Interviewer: What chemical problem does a binder face on this target, a helix-turn-helix protein?

Designer: Its helices and loops place charged, polar and nonpolar side chains close together. A binder has to cover the greasy parts without burying polar groups that have no partner. Our candidate is an 89-residue minibinder. All structures and outcomes here are computed predictions, and none is an experimental measurement.

Interviewer: The target sequence is: MNEFPERLRRLRESRRPVRSMAVTSELIGLSHDALRRYERGEREPGLTELKLIANYYYVSLDDLCWDDGEQEHNL

The starting binder is: SAENVLAVIIVNRFLSKEEAAEVRLSPGRYDVKEVVRHLKANPKAFKEAIDLLKLMISDAEERIKEGSEELKDELKAAKKYLKILEENQ

Structure prediction before any mutation:
Amino acid sequence: MNEFPERLRRLRESRRPVRSMAVTSELIGLSHDALRRYERGEREPGLTELKLIANYYYVSLDDLCWDDGEQEHNL
Amino acid sequence: SAENVLAVIIVNRFLSKEEAAEVRLSPGRYDVKEVVRHLKANPKAFKEAIDLLKLMISDAEERIKEGSEELKDELKAAKKYLKILEENQ
């Protein structure tokens, strides 16, 4: 759970130049404040929002939702 | 650039895929004059674009006051875009 907000922050901060959470949220296709709430752990994205985030960053849902380097095959 | 990013946001949110293709200069770059022309043809979208830019400006100003100096280009671009839209109302 704590990994997901931190993963979102790392993905956003890996881009150059670093964009604000508000700008990034709009680029993903979310509302102005949505990404900020996700990165702070105040709200969890639904499936639709997860797909938008994954598409924007060019990552699989597995990469987005799990810790780096670890995945569970029988989930 | 910040200006290109804001154009992408506005096009993605307020123009149809067909309208976006008409105004695209290259990947991630749009003819601002033509974007404004399409926004003017849709008064609801035009107002919403202005409202979004005002929110982006307010948020960026608050973050900069808190020390996020990297957002100054984003703020400048949002103000430039807002001025263009308001001059075309």
């Amino acid at each position: 759970m704590n990994e997901f907000p931190e993963r979102l922050r790392r993905l956003r901060e890996s881009r150059r130049p670093v964009r604000s959470m508000a700008v990034t949220s709009e680029l993903i296709g979310l509302s102005h404040d949505a990404l900020r709430r996700y990165e702070r752990g105040e709200r969890e994205p639904g499936l639709t929002e997860l797909k938008l985030i994954a598409n924007y960053y060019y990552v699989s849902l597995d990469d987005l939702c799990w810790d780096d380097g670890e995945q569970e095959h029988n989930l | 650039s910040a200006e290109n990013v804001l154009a992408v946001i506005i096009v993605n949110r307020f123009l149809s895929k067909e309208e976006a293709a008409e105004v695209r200069l290259s990947p991630g770059r749009y003819d601002v004059k033509e974007v404004v022309r399409h926004l003017k043809a849709n008064p609801k979208a035009f107002k919403e674009a202005i409202d979004l830019l005002k929110l982006m400006i307010s948020d960026a100003e608050e973050r900069i006051k808190e020390g996020s100096e990297e957002l100054k280009d984003e703020l400048k671009a949002a103000k430039k875009y807002l001025k263009i839209l308001e001059e075309n109302q």

What happens with S1Y, at the binder's N-terminus?

Designer: It scores below the starting design, which stays as the baseline, meaning the best design so far. With either serine or tyrosine in this loop position, the binder has no reliable placement on the target, so contacts cannot explain the difference.

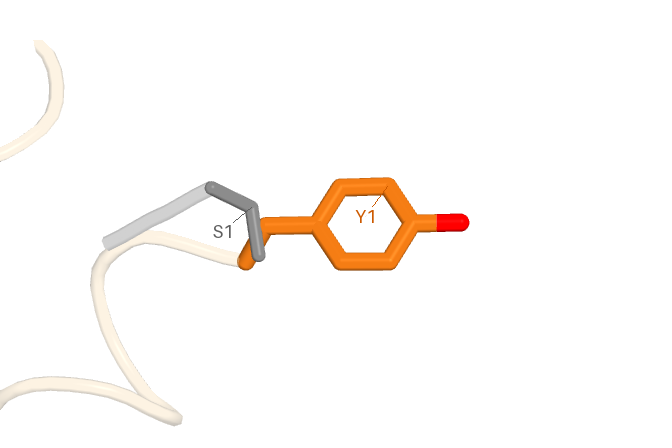
S1Y, with the old side chain in gray and the new in orange; target residues, blue in close-ups, are too distant to be drawn here. In every panel, a dashed line is a polar contact in that particular model; only those that persist from model to model count as bonds in the text.

Interviewer: And A2D, in the binder's first helix?

Designer: That variant far outperforms the baseline in silico. With alanine the binder has no settled position, whereas D2 forms a salt bridge with the target's R19. Pairing a carboxylate with this loop arginine probably helps fix the orientation. A2D is carried forward.

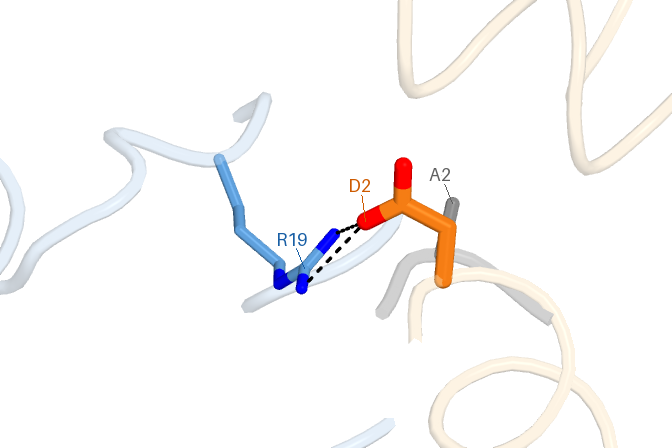
A2D, shown with target residue R19.

Interviewer: How does R63E in helix 4 fare?

Designer: It is predicted to weaken binding and is not kept. Binder R63 lies near the target's R40, a like charge, but E63 finds no lasting partner and the binder shifts. Its R13 gains contacts with the target's E26 backbone and G29, and its L52 meets target L27. However, the D2 salt bridge breaks and binder V5 leaves target R19 and L27, losses that may outweigh the gains.

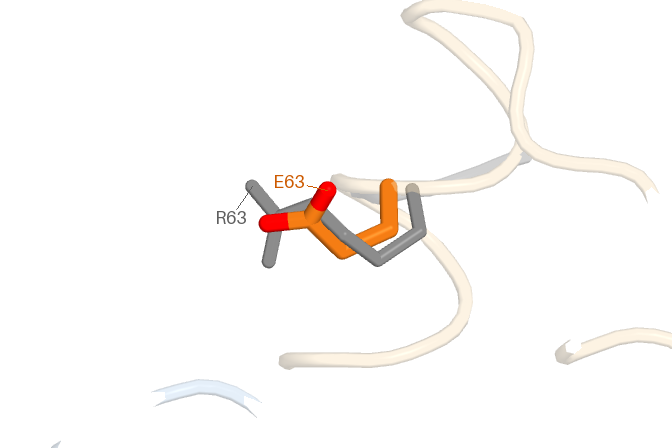
R63E, with the old binder laid onto the new pose and no target residue near enough to draw.

Interviewer: What about L52R, in the same helix?

Designer: It scores far below the baseline. Binder L52 rests against the target's E26, and with arginine the complex can no longer be placed reliably. An acidic neighbor might seem to invite a positive charge, but this spot may instead suit a compact nonpolar group lying along the glutamate's carbon chain.

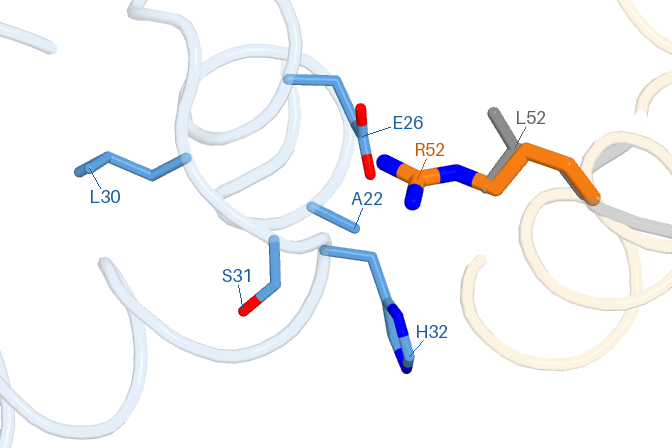
L52R laid onto the earlier pose, with target residues A22, E26, L30, S31 and H32.

Interviewer: What does L55Y do, a turn further along?

Designer: This change is expected to help, and it joins the baseline. Leucine only grazes the target's H32, while tyrosine packs against both H32 and A22. The binder's M56 also reaches A22, though its V8 loses target L27. The longer aromatic side chain seems to fill space that leucine leaves open.

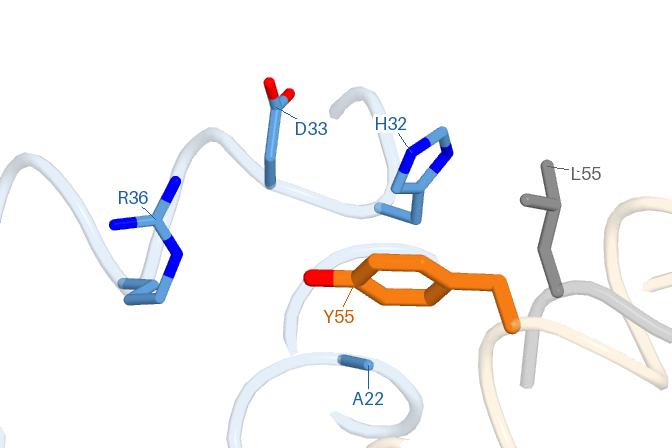
L55Y among target residues A22, H32, D33 and R36.

Interviewer: And D59N, also in helix 4?

Designer: It underperforms badly in silico. Binder D59 makes only glancing contact with the target's S20 and A22, yet asparagine leaves the binder without a dependable pose. The side chains are similar in size, which suggests that the negative charge matters, though those light contacts do not explain so large a loss.

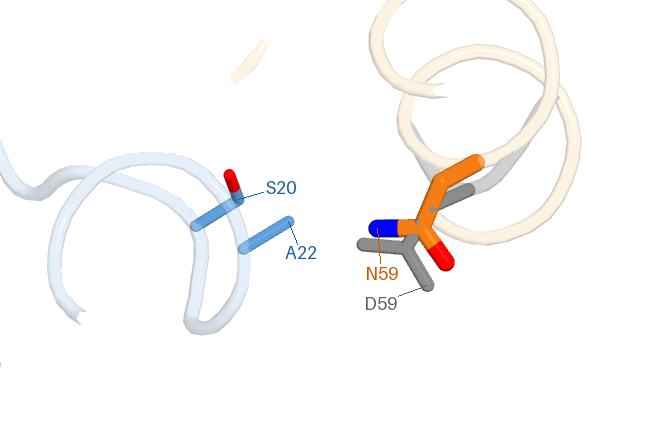
D59N beside target residues S20 and A22.

Interviewer: Back in helix 1, how does D2Y compare?

Designer: It scores below the baseline. Tyrosine leans on the target's P17, but the salt bridge to target R19 is gone, as is the packing of binder V5 on that arginine. A ring against proline is apparently a poor trade for the charge pair.

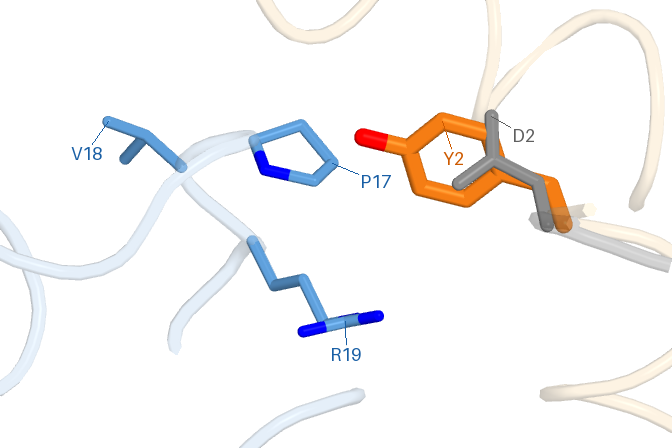
D2Y with target residues P17, V18 and R19.

Interviewer: What comes of L71T, in helix 5?

Designer: It is predicted to weaken binding sharply. Binder L71 lies against R19 and S20 in a target loop, whereas threonine just brushes S20. The binder's Y55 and M56 also lose target A22. I infer that the shorter, more polar side chain seats the loop poorly, with effects that spread to helix 4.

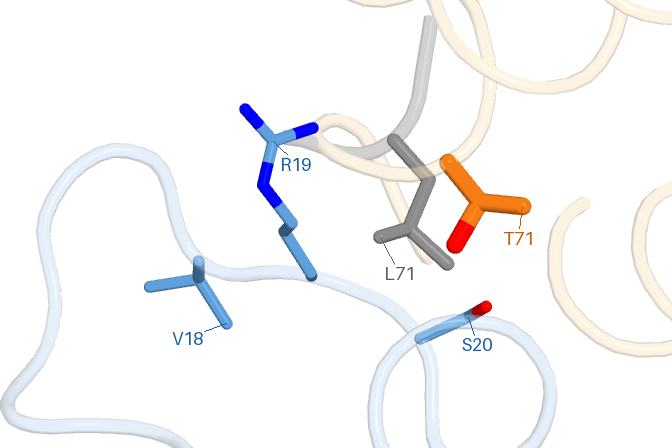
L71T next to target residues V18, R19 and S20.

Interviewer: And E74I in that helix?

Designer: The variant falls far below the baseline in silico. Binder E74 hydrogen bonds to both the backbone and side chain of the target's S20, and packs against S20 and V23. With isoleucine, no convincing arrangement emerges. Its side chain cannot accept hydrogen bonds, so an anchor is probably lost.

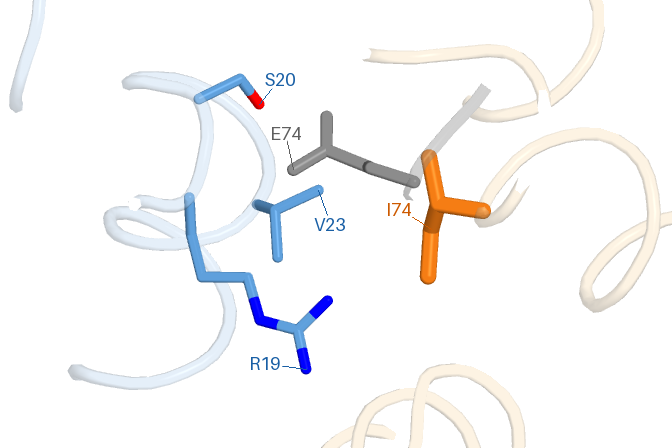
E74I with target residues R19, S20 and V23.

Interviewer: How about D2E?

Designer: It scores about level with the baseline, so D2 stays. Both acids form the salt bridge with the target's R19. Taken with alanine and tyrosine, this suggests that charge counts for more than exact length here.

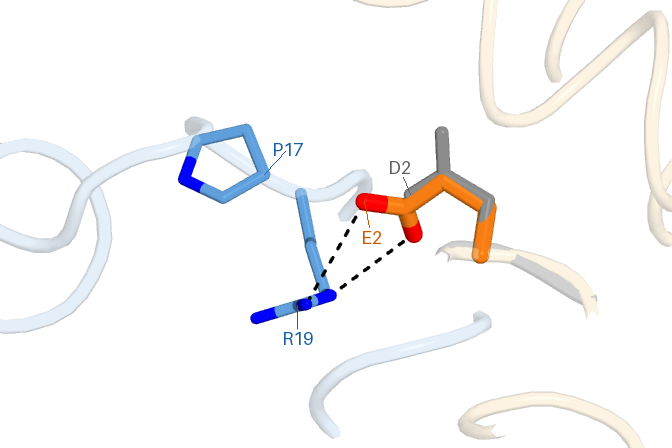
D2E alongside target residues P17 and R19.

Interviewer: What is the prediction for E70M, in helix 5?

Designer: It is expected to hurt. Glutamate and methionine both rest on the target's V18, so the contacts offer no clear reason. Giving up a negative charge near an arginine-rich surface is one possibility.

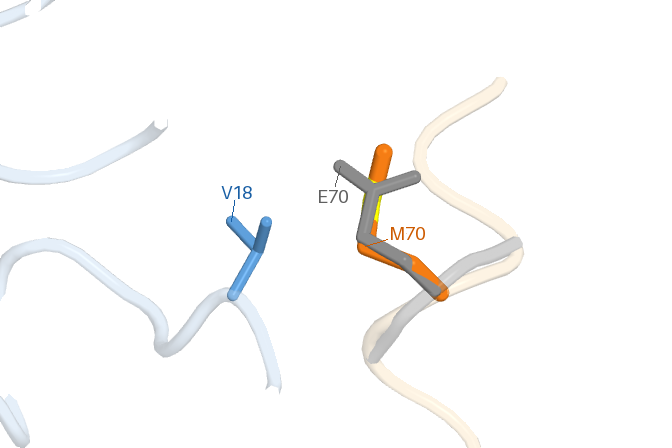
E70M and target residue V18.

Interviewer: And M56Q, in helix 4?

Designer: Predicted binding is much weaker. Binder M56 covers the target's A22, V23 and E26, and with glutamine the binder's placement becomes uncertain. Glutamine has a similar reach, but its amide is costly to take out of water and probably suits the alanine and valine poorly.

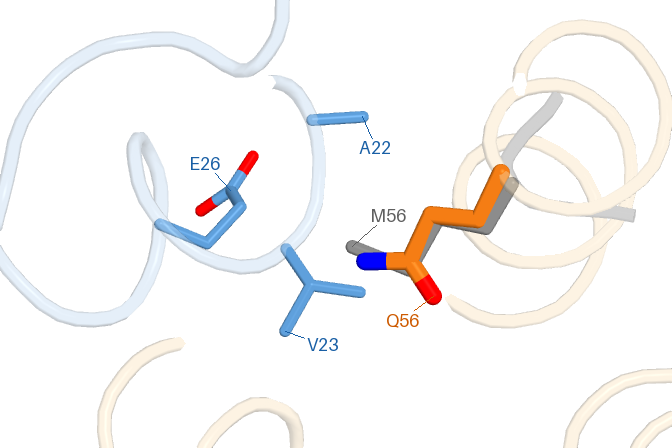
M56Q with target residues A22, V23 and E26.

Interviewer: Where does Y55P land?

Designer: It scores far below the baseline. Tyrosine's packing on target A22 and H32 shrinks to a faint touch on H32, while binder L52 loses H32 and binder M56 loses A22. The binder's D59 gains a salt bridge to target R36, but its R63 also comes near that positive charge. Proline removes the ring and likely distorts helix 4 as well.

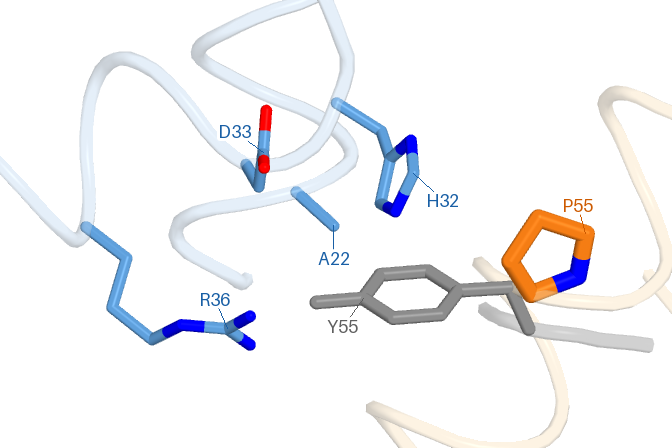
Y55P among target residues A22, H32, D33 and R36.

Interviewer: What about L6V, in helix 1?

Designer: Predicted binding is essentially unchanged, and the baseline keeps leucine. Binder L6 only skims the target's V23, and valine has no consistent contact, so the position looks peripheral. Binder M56 also loses its packing on target A22, V23 and E26 at no apparent cost, so lost packing alone may not explain M56Q.

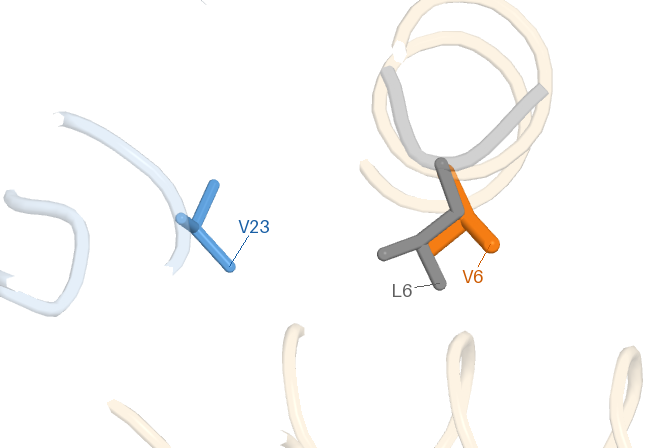
L6V near target residue V23.

Interviewer: How does E74R do?

Designer: It underperforms the baseline in silico. The contacts with target S20 and V23 give way to a different pose, in which R74 packs against and hydrogen bonds to the target's N55 and Y58. Arginine donates hydrogen bonds where glutamate accepts them, so it presumably cannot fill the same role at S20.

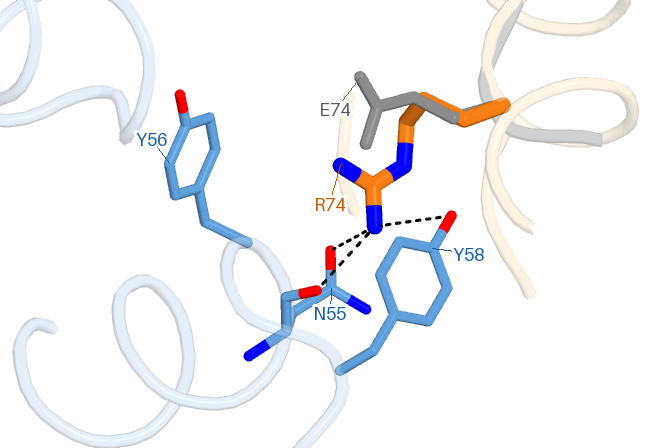
R74 replacing E74, with the old binder laid onto the new pose beside target residues N55, Y56 and Y58.

Interviewer: And E74L?

Designer: It is expected to hurt a great deal. As with isoleucine, glutamate's hold on target S20 is gone and the binder has no well-defined pose. Leucine is comfortable in helices, so the missing carboxylate is a likelier cause than helix strain.

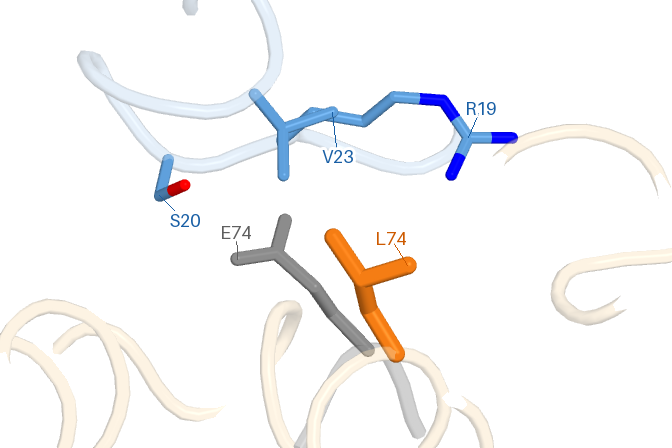
E74L laid onto the earlier pose, with target residues R19, S20 and V23.

Interviewer: What does R63E do on the present baseline?

Designer: Here it is predicted to strengthen binding, and it is kept. Where R63 sits near the target's positive R40, E63 forms a salt bridge with target R12, packs against S20 and M21, and hydrogen bonds to the M21 backbone. Binder R13 gains contacts with target E26 and the L30 backbone, and binder Y55 reaches target D33, while binder M56 loses A22.

The only difference from the earlier R63E variant is L55Y. Tyrosine may hold helix 4 where the glutamate can find partners, which illustrates how a change's effect can depend on the rest of the sequence.

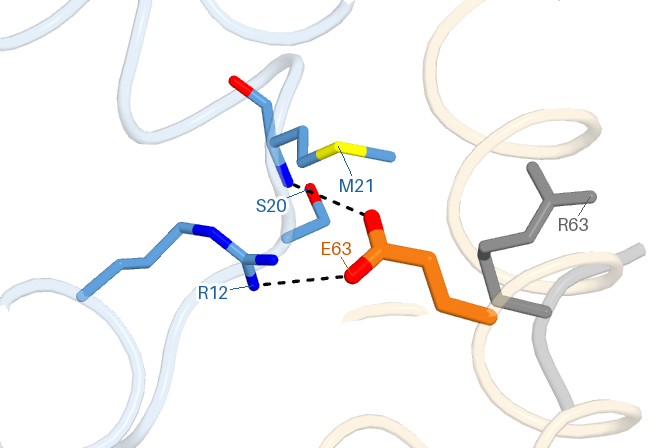
R63E with target residues R12, S20 and M21.

Interviewer: Which design comes out best overall?

Designer: The one carrying A2D, L55Y and R63E. It scores far above the start and has a confidently predicted interface. Its sequence is: SDENVLAVIIVNRFLSKEEAAEVRLSPGRYDVKEVVRHLKANPKAFKEAIDLLKYMISDAEEEIKEGSEELKDELKAAKKYLKILEENQ

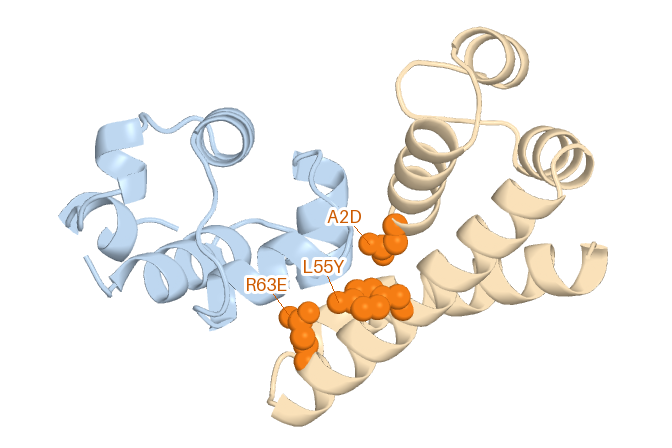
The final complex, with the target in pale blue, the binder in pale orange and the side chains that differ from the start as orange spheres.

Interviewer: So what does this target want from a binder?

Designer: The predictions favor acidic side chains arranged around a nonpolar center. On the binder, that means aspartate or glutamate at position 2 for target R19, glutamate at 74 for target S20 and, with Y55 present, glutamate at 63 for target R12. Acids are also preferred at 59 and 70. In the final model, binder D59 pairs with target R36, and binder E62 with R36 and R40, though no variant tests E62.

For packing, they favor tyrosine at 55 against the target's A22, H32 and D33, leucine at 52 against H32, methionine at 56 over V23 and E26, and leucine at 71 along the loop from V18 to S20. The binder's V5 and I9 cover target L27, and its R13 pairs with target E26, but these positions are also untested.

The predictions argue against removing those acids, putting polar or charged side chains at 52, 56 or 71, and placing proline at 55. They favor a binder that covers the nonpolar patch while offering carboxylates to the arginines and backbone amides around it.